Redesigning a minibinder against an anti-anti-sigma factor

The starting design was a helical minibinder of 82 residues, modelled against the HptB-dependent secretion and biofilm anti anti-sigma factor from Marinagarivorans.

Target, possibly a single domain: MIVEERENGKFILVLDDVFDFKRVEEFRACYEGISLEKSKEVSIDFTHTRYMDSSALGMLLNVKNYFKSSSATIKIVSVNEQIRKILTISRFDQRFVIE

Starting binder: SEMQRFIEELRRLEAELLKALAAALEEEDPEERARRFEEVRRIHDELARVFREFLEKKFPGASPDVTDMFRNFIDMMGEILQ

Computed backbone of the complex, before any changes:
Amino acid sequence: MIVEERENGKFILVLDDVFDFKRVEEFRACYEGISLEKSKEVSIDFTHTRYMDSSALGMLLNVKNYFKSSSATIKIVSVNEQIRKILTISRFDQRFVIE
Amino acid sequence: SEMQRFIEELRRLEAELLKALAAALEEEDPEERARRFEEVRRIHDELARVFREFLEKKFPGASPDVTDMFRNFIDMMGEILQ
């Protein structure tokens, strides 16, 4: 997975095909590399992600908590229907901007 | 390892909890829906108990990322079940 910097403090964390427990350390390394001072928006990009496990929910909550003291908005973008259902039953639409 | 066995059990309980929650939310009959939410609550209690035991072991290899991941999941589910 990789982080892409855009204009105006926008960062995009592009996930791979599978987002599961095995990726927890890699995910942390990616978002901890984002400047807290520069970031105004961090999008977790699921465009290429076909599958996530239950641990992925905790991993997403970790990134939100990491940016809790900053003004950055954390978004979840481009999820497939199966992942959207998991996010919906876990009420992630109340915690994240989901596009 | 003992740490890995705890982590596998925690992950198993997380998956069971989500599956049970999905079933409860889909249930239209009020009495059966209430029973399904009781099952969700039992699994959540078990998950919280196993997590407390995991913390009490103070595994030196347990990263804060993994610990926070489980804590945040458990707390989120607790809020849903209020």
């Amino acid at each position: 997975m990789i982080v892409e910097e855009r204009e105006n403090g926008k960062f995009i964390l592009v996930l791979d095909d599978v987002f599961d427990f095995k990726r927890v350390e890699e995910f942390r390394a990616c978002y901890e590399g984002i400047s807290l001072e520069k970031s105004k928006e961090v999008s977790i990009d699921f465009t290429h992600t076909r599958y996530m496990d239950s641990s992925a929910l905790g991993m997403l909550l970790n990134v939100k908590n990491y940016f809790k003291s900053s003004s950055a908005t954390i978004k979840i973008v481009s999820v497939n229907e199966q992942i959207r259902k998991i996010l919906t039953i876990s009420r992630f639409d109340q915690r994240f901007v989901i596009e | 390892s003992e740490m890995q066995r705890f982590i596998e059990e925690l992950r198993r309980l997380e998956a069971e909890l989500l599956k049970a929650l999905a079933a409860a939310l889909e249930e239209e009959d009020p009495e059966e829906r209430a029973r399904r939410f009781e099952e969700v609550r039992r699994i959540h209690d078990e998950l919280a108990r196993v997590f407390r035991e995991f913390l009490e072991k103070k595994f030196p290899g347990a990263s804060p990322d993994v610990t926070d991941m489980f804590r945040n999941f458990i707390d989120m589910m607790g809020e849903i079940l209020q």

The binder laid its first and third helices against a largely helical surface. From helix 1, I7 and R11 rested on target F21, L18 on target S54 and L57, and L25 on target I89. From helix 3, M69 lay across target F21, S55, G58 and M59, F73 met target L57, and M76 and I80 covered the region around target S90. Salt bridges joined binder R11, D65 and E79 to target D53, R28 and R95, respectively.

All structures and binding outcomes here are predictions, with no measurements behind them. Each trial mutated the binder and was compared with the baseline, the best design up to that point.

Trial 1. D65A+I80L ranked higher than the start and became the baseline. In helix 3, A65 gave up the salt bridge to target R28 but still lay against it and kept a backbone hydrogen bond to target N62. L80 covered target S90 and R91 as isoleucine had, and loop residue S63 gained a hydrogen bond to target E25. The salt bridge seemed dispensable, though neither mutation could be credited alone.

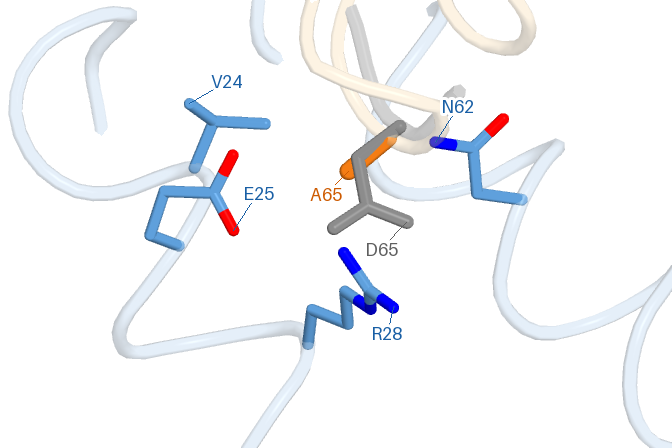
D65A beside target V24, E25, R28 and N62, with the old side chain gray, the new one orange and target residues blue. Throughout, dashed lines are the polar contacts of just the one model drawn; some don't hold up in repeat predictions, and the text doesn't count them.

Trial 2. E14D+A65L ranked far worse, and no reliable pose emerged. E14 in helix 1 had only grazed target S54 and S55, while A65 had sat against target R28. Leucine may have been too bulky there, but there were no new contacts to confirm it.

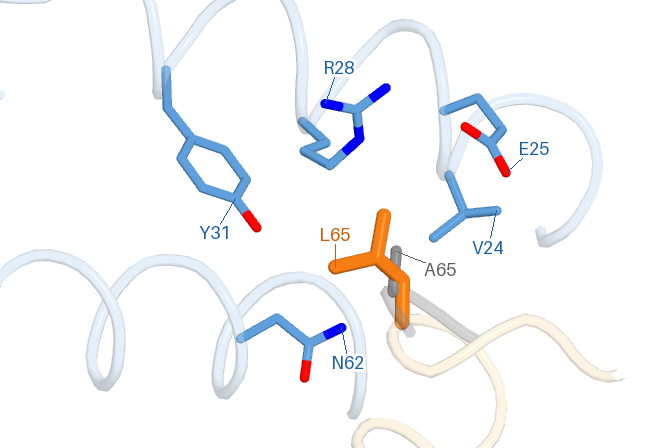
A65L with target V24, E25, R28, Y31 and N62.

Trial 3. S63R+P64D+D68E+M69L left predicted binding essentially unchanged and was not kept. R63 turned the hydrogen bond with target E25 into a salt bridge, while D64 and E68 made little or no contact. L69 held target F21, S55 and G58 and traded M59 for V24, suggesting that another medium-sized aliphatic side chain could serve here.

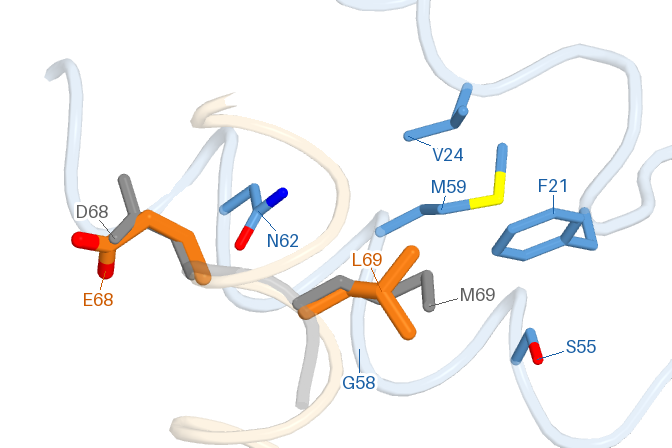
M69L and D68E near target F21, V24, S55, G58, M59 and N62.

Trial 4. With E14Y+A65L+M69K+E79M, the design came out far behind in the prediction and could not be placed with confidence. Lysine put a charge where M69 had covered a largely nonpolar patch, and M79 could not replace the salt bridge to target R95. Either might have hurt, as might the added bulk at binder positions 14 and 65.

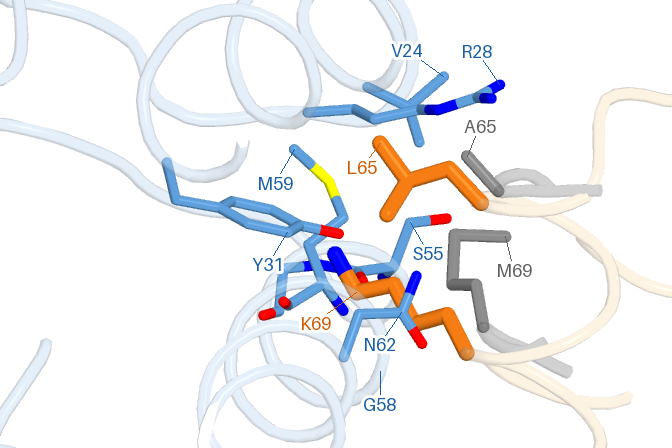
M69K and A65L laid onto the earlier design's pose, with target V24, R28, Y31, S55, A56, G58, M59 and N62.

Trial 5. S63E+N72L was much inferior by the score. E63 replaced the serine's hydrogen bond with a negative charge next to target E25, a likely repulsion. In helix 3, L72 touched target L61, N62 and N65 but lost the hydrogen bond to N62. Binder E26 also lost a salt bridge it had made with target K85 in the baseline.

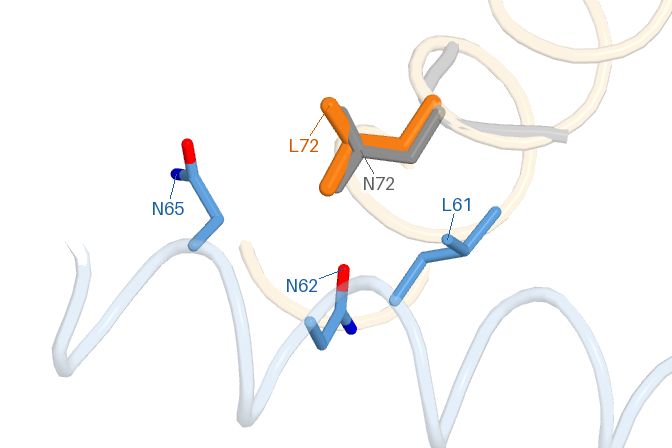
N72L beside target L61, N62 and N65.

Trial 6. Predicted binding was sharply reduced by E14K+F73Y+M76I+L80Q. K14 bonded to the backbone of target S54 and Y73 stayed on target L57, but I76 no longer reached target F92, and Q80 lost target S90. Thinner nonpolar packing toward the end of helix 3 was a plausible cause.

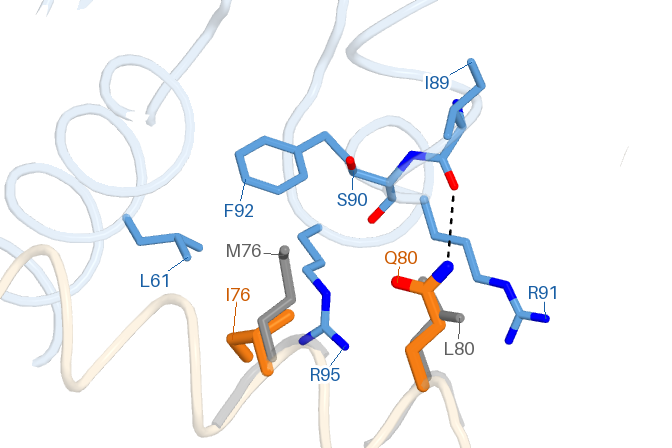
M76I and L80Q with target L61, I89, S90, R91, F92 and R95.

Trial 7. R11D+L18N ranked far lower. D11 kept target F21 but lost the arginine's bonds to target D53 and S55. N18 left target L57 and hydrogen-bonded to target Y51 and S54. Binder I7 and V66 came off target F21, and binder E14 ended up near the like-charged target D53. The new polar bonds apparently did not make up for the lost hydrophobic contact.

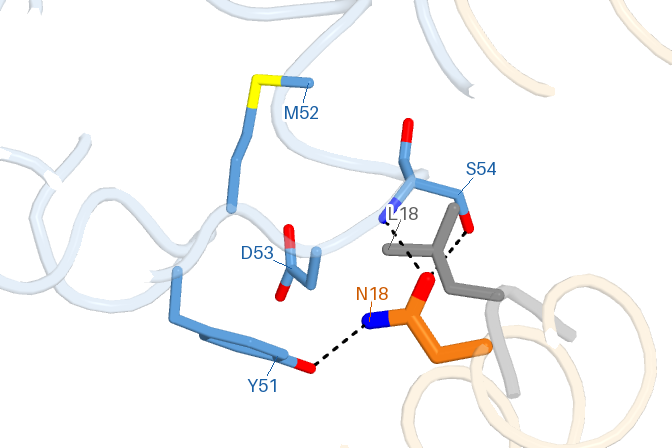
L18N near target Y51, M52, D53 and S54, with the old binder laid onto the new pose.

Trial 8. Q4R+A65E+M69A+L80I also ranked much worse, without a dependable pose. Q4 had made no lasting contact, and I80 restored the starting residue. Suspicion fell more on A69, which removed most of a central side chain, and on E65, which added bulk and charge beside target R28.

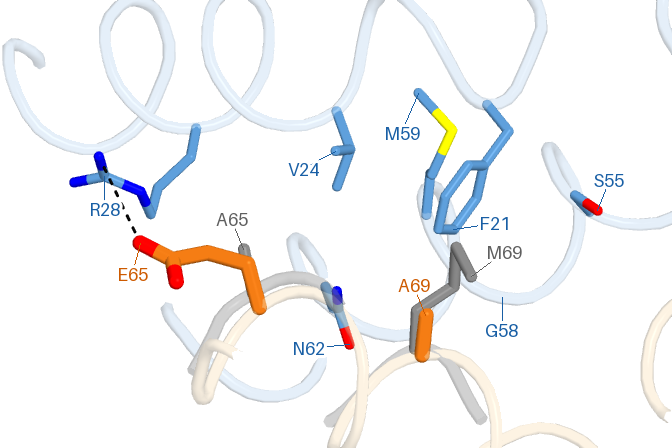
M69A and A65E with target F21, V24, R28, S55, G58, M59 and N62.

Trial 9. R11W+L18T+A22W+M69T fell far behind the baseline in the prediction. W11 lay on target F21 without the arginine's polar bonds, and W22 reached target I86. T18 exchanged target L57 for hydrogen bonds to target S54, while T69 bonded to target N62 but lost target F21 and S55. Short polar side chains seemed to cover these surfaces poorly.

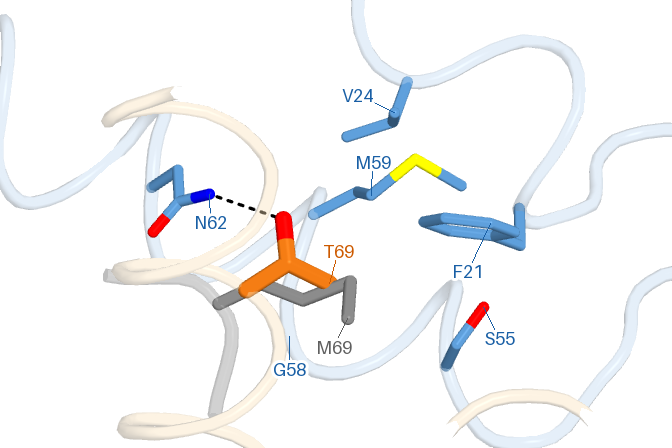
M69T beside target F21, V24, S55, G58, M59 and N62.

Trial 10. E14I+L18F+A22E+F73D was far inferior by the score. Helix 1 gained contacts: I14 settled on target S54 and S55, F18 extended to target I89, and E22 paired with target K85. D73, however, left target L57 for S55 and the backbone of G58. Replacing an aromatic ring with a carboxylate in this nonpolar region may have outweighed those gains.

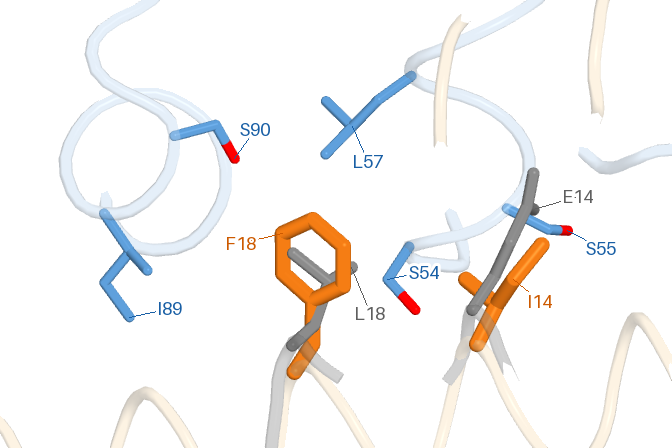
L18F and E14I with target S54, S55, L57, I89 and S90.

Trial 11. R11Y+L25A ranked about level, so the baseline stayed. Y11 still covered target F21 and made a hydrogen bond to target D53 in place of the salt bridge. A25 still reached target I89, suggesting that the full leucine side chain was unnecessary.

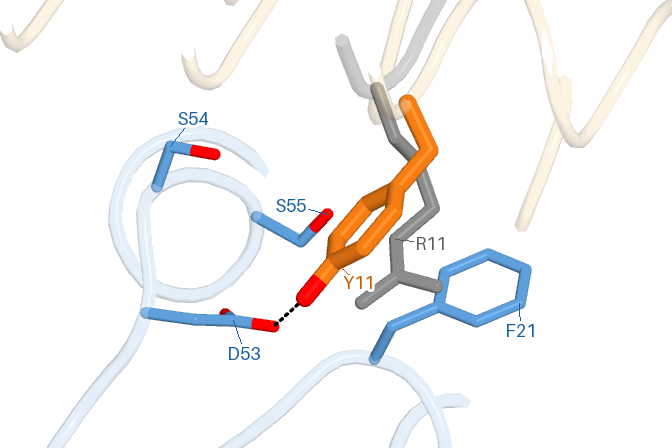
R11Y near target F21, D53, S54 and S55.

Trial 12. For E14R+E26D, predicted binding was greatly reduced. R14 packed against and hydrogen-bonded to target S54 and S55, whereas the shorter D26 lost target K85. Binder M69 and L80 also slipped off target M59 and S90. The K85 bridge had vanished without penalty in trial 3, so these contacts did not clearly explain the drop.

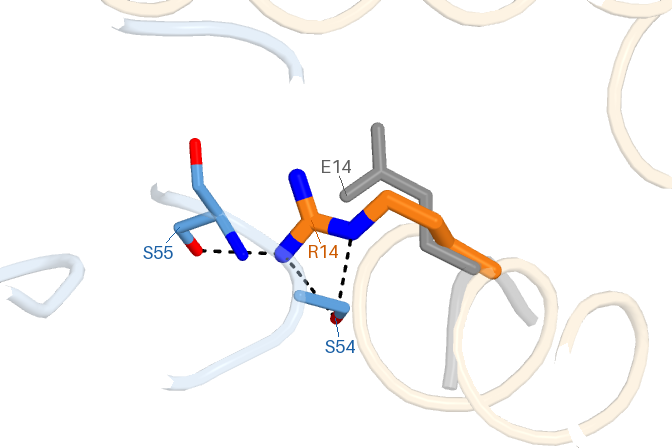
E14R beside target S54 and S55.

Trial 13. P64Y+N72S ranked much the same as the baseline and was set aside. Y64 only brushed target R28, as proline had. S72 preserved the asparagine's contact with target L61 and hydrogen bond to target N62, so a smaller residue appeared sufficient.

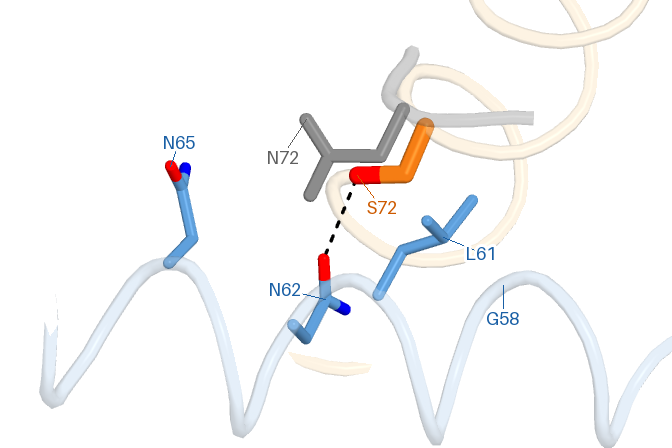
N72S with target G58, L61, N62 and N65.

Trial 14. Predicted binding was effectively unchanged with R11A+P64A, which was not carried forward. A64 had no persistent contact. A11 kept target F21 but lost the bonds to target D53 and S55, while binder E14 picked up hydrogen bonds to S55. The arginine thus seemed expendable, making loss of its salt bridge an unlikely sole cause in trials 7 and 9.

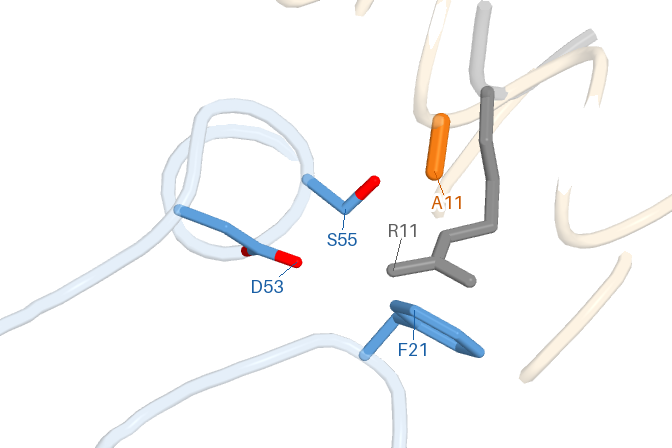
R11A near target F21, D53 and S55.

Trial 15. I7L+E14S+M69F+E79K ranked far worse and gave no trustworthy pose. The rigid ring of F69 may not have fitted over target G58, and K79 put a positive charge where glutamate had paired with target R95. L7 and S14 altered the residues facing target F21 and S54, and the effects could not be separated.

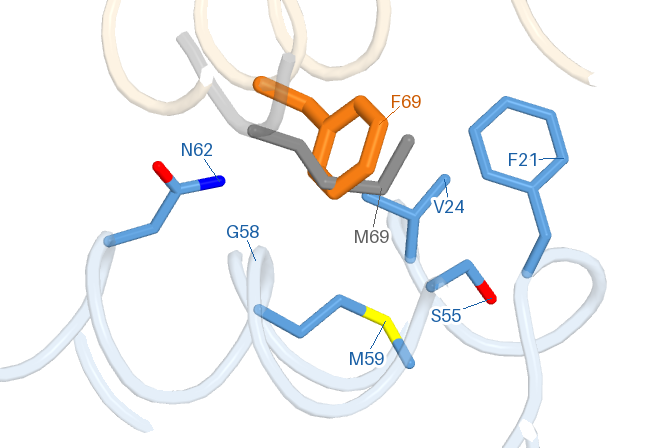
M69F with target F21, V24, S55, G58, M59 and N62.

Trial 16. E14A+A15N+L25A+N72A came out ahead in the prediction and became the baseline. A14 only skimmed target S54, but N15 hydrogen-bonded to both its side chain and backbone, where alanine had hardly made contact. A25 stayed on target I89, and A72 kept target L61 while losing the bond to N62. Binder L18 and L21 gained target I86 and I89, and R11 lost its salt bridge. Smaller side chains may have let the helices seat better, though no mutation was tested alone.

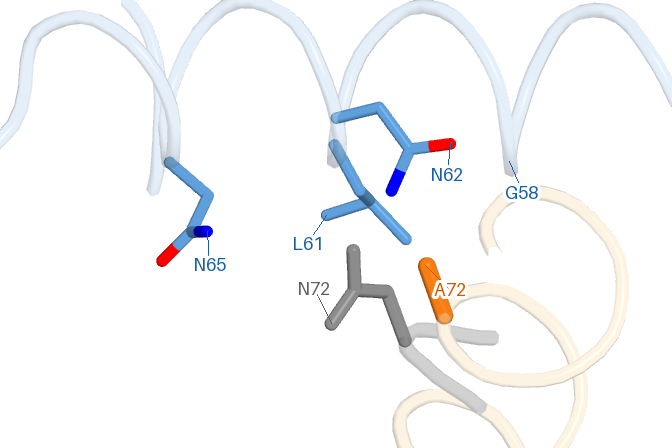
N72A beside target G58, L61, N62 and N65.

That design was the best overall. Carrying E14A+A15N+L25A+D65A+N72A+I80L, it ranked far higher than the start and had a confidently predicted interface.

Final binder: SEMQRFIEELRRLANELLKALAAAAEEEDPEERARRFEEVRRIHDELARVFREFLEKKFPGASPAVTDMFRAFIDMMGELLQ

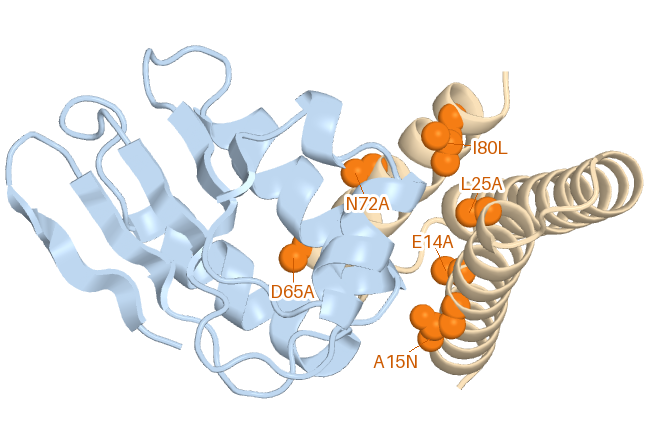
The final complex, with the target pale blue, the binder pale orange and side chains that differ from the start as orange spheres.

The predictions favored a binder that covered this target's nonpolar surface with well-fitted side chains. That meant methionine or leucine at binder position 69, over target F21, V24 and G58, and L18 and F73 on target L57. It also meant M76 against target L61 and F92, and L80 on target S90 and R91. Alanine suited binder positions 14, 25, 65 and 72. The best model's polar links included N15 to target S54, S63 to target E25, D68 to target R28 and E79 to target R95, whereas the salt bridge from binder position 11 was optional.

The predictions disfavored designs with polar replacements at binder positions 18 and 73, a tiny, polar or aromatic residue at 69, a larger side chain at 65, or an acid facing target E25. Every replacement at 14 other than alanine also fell in a much lower-ranked design. Since mutations always came in groups, these are patterns across designs rather than isolated effects.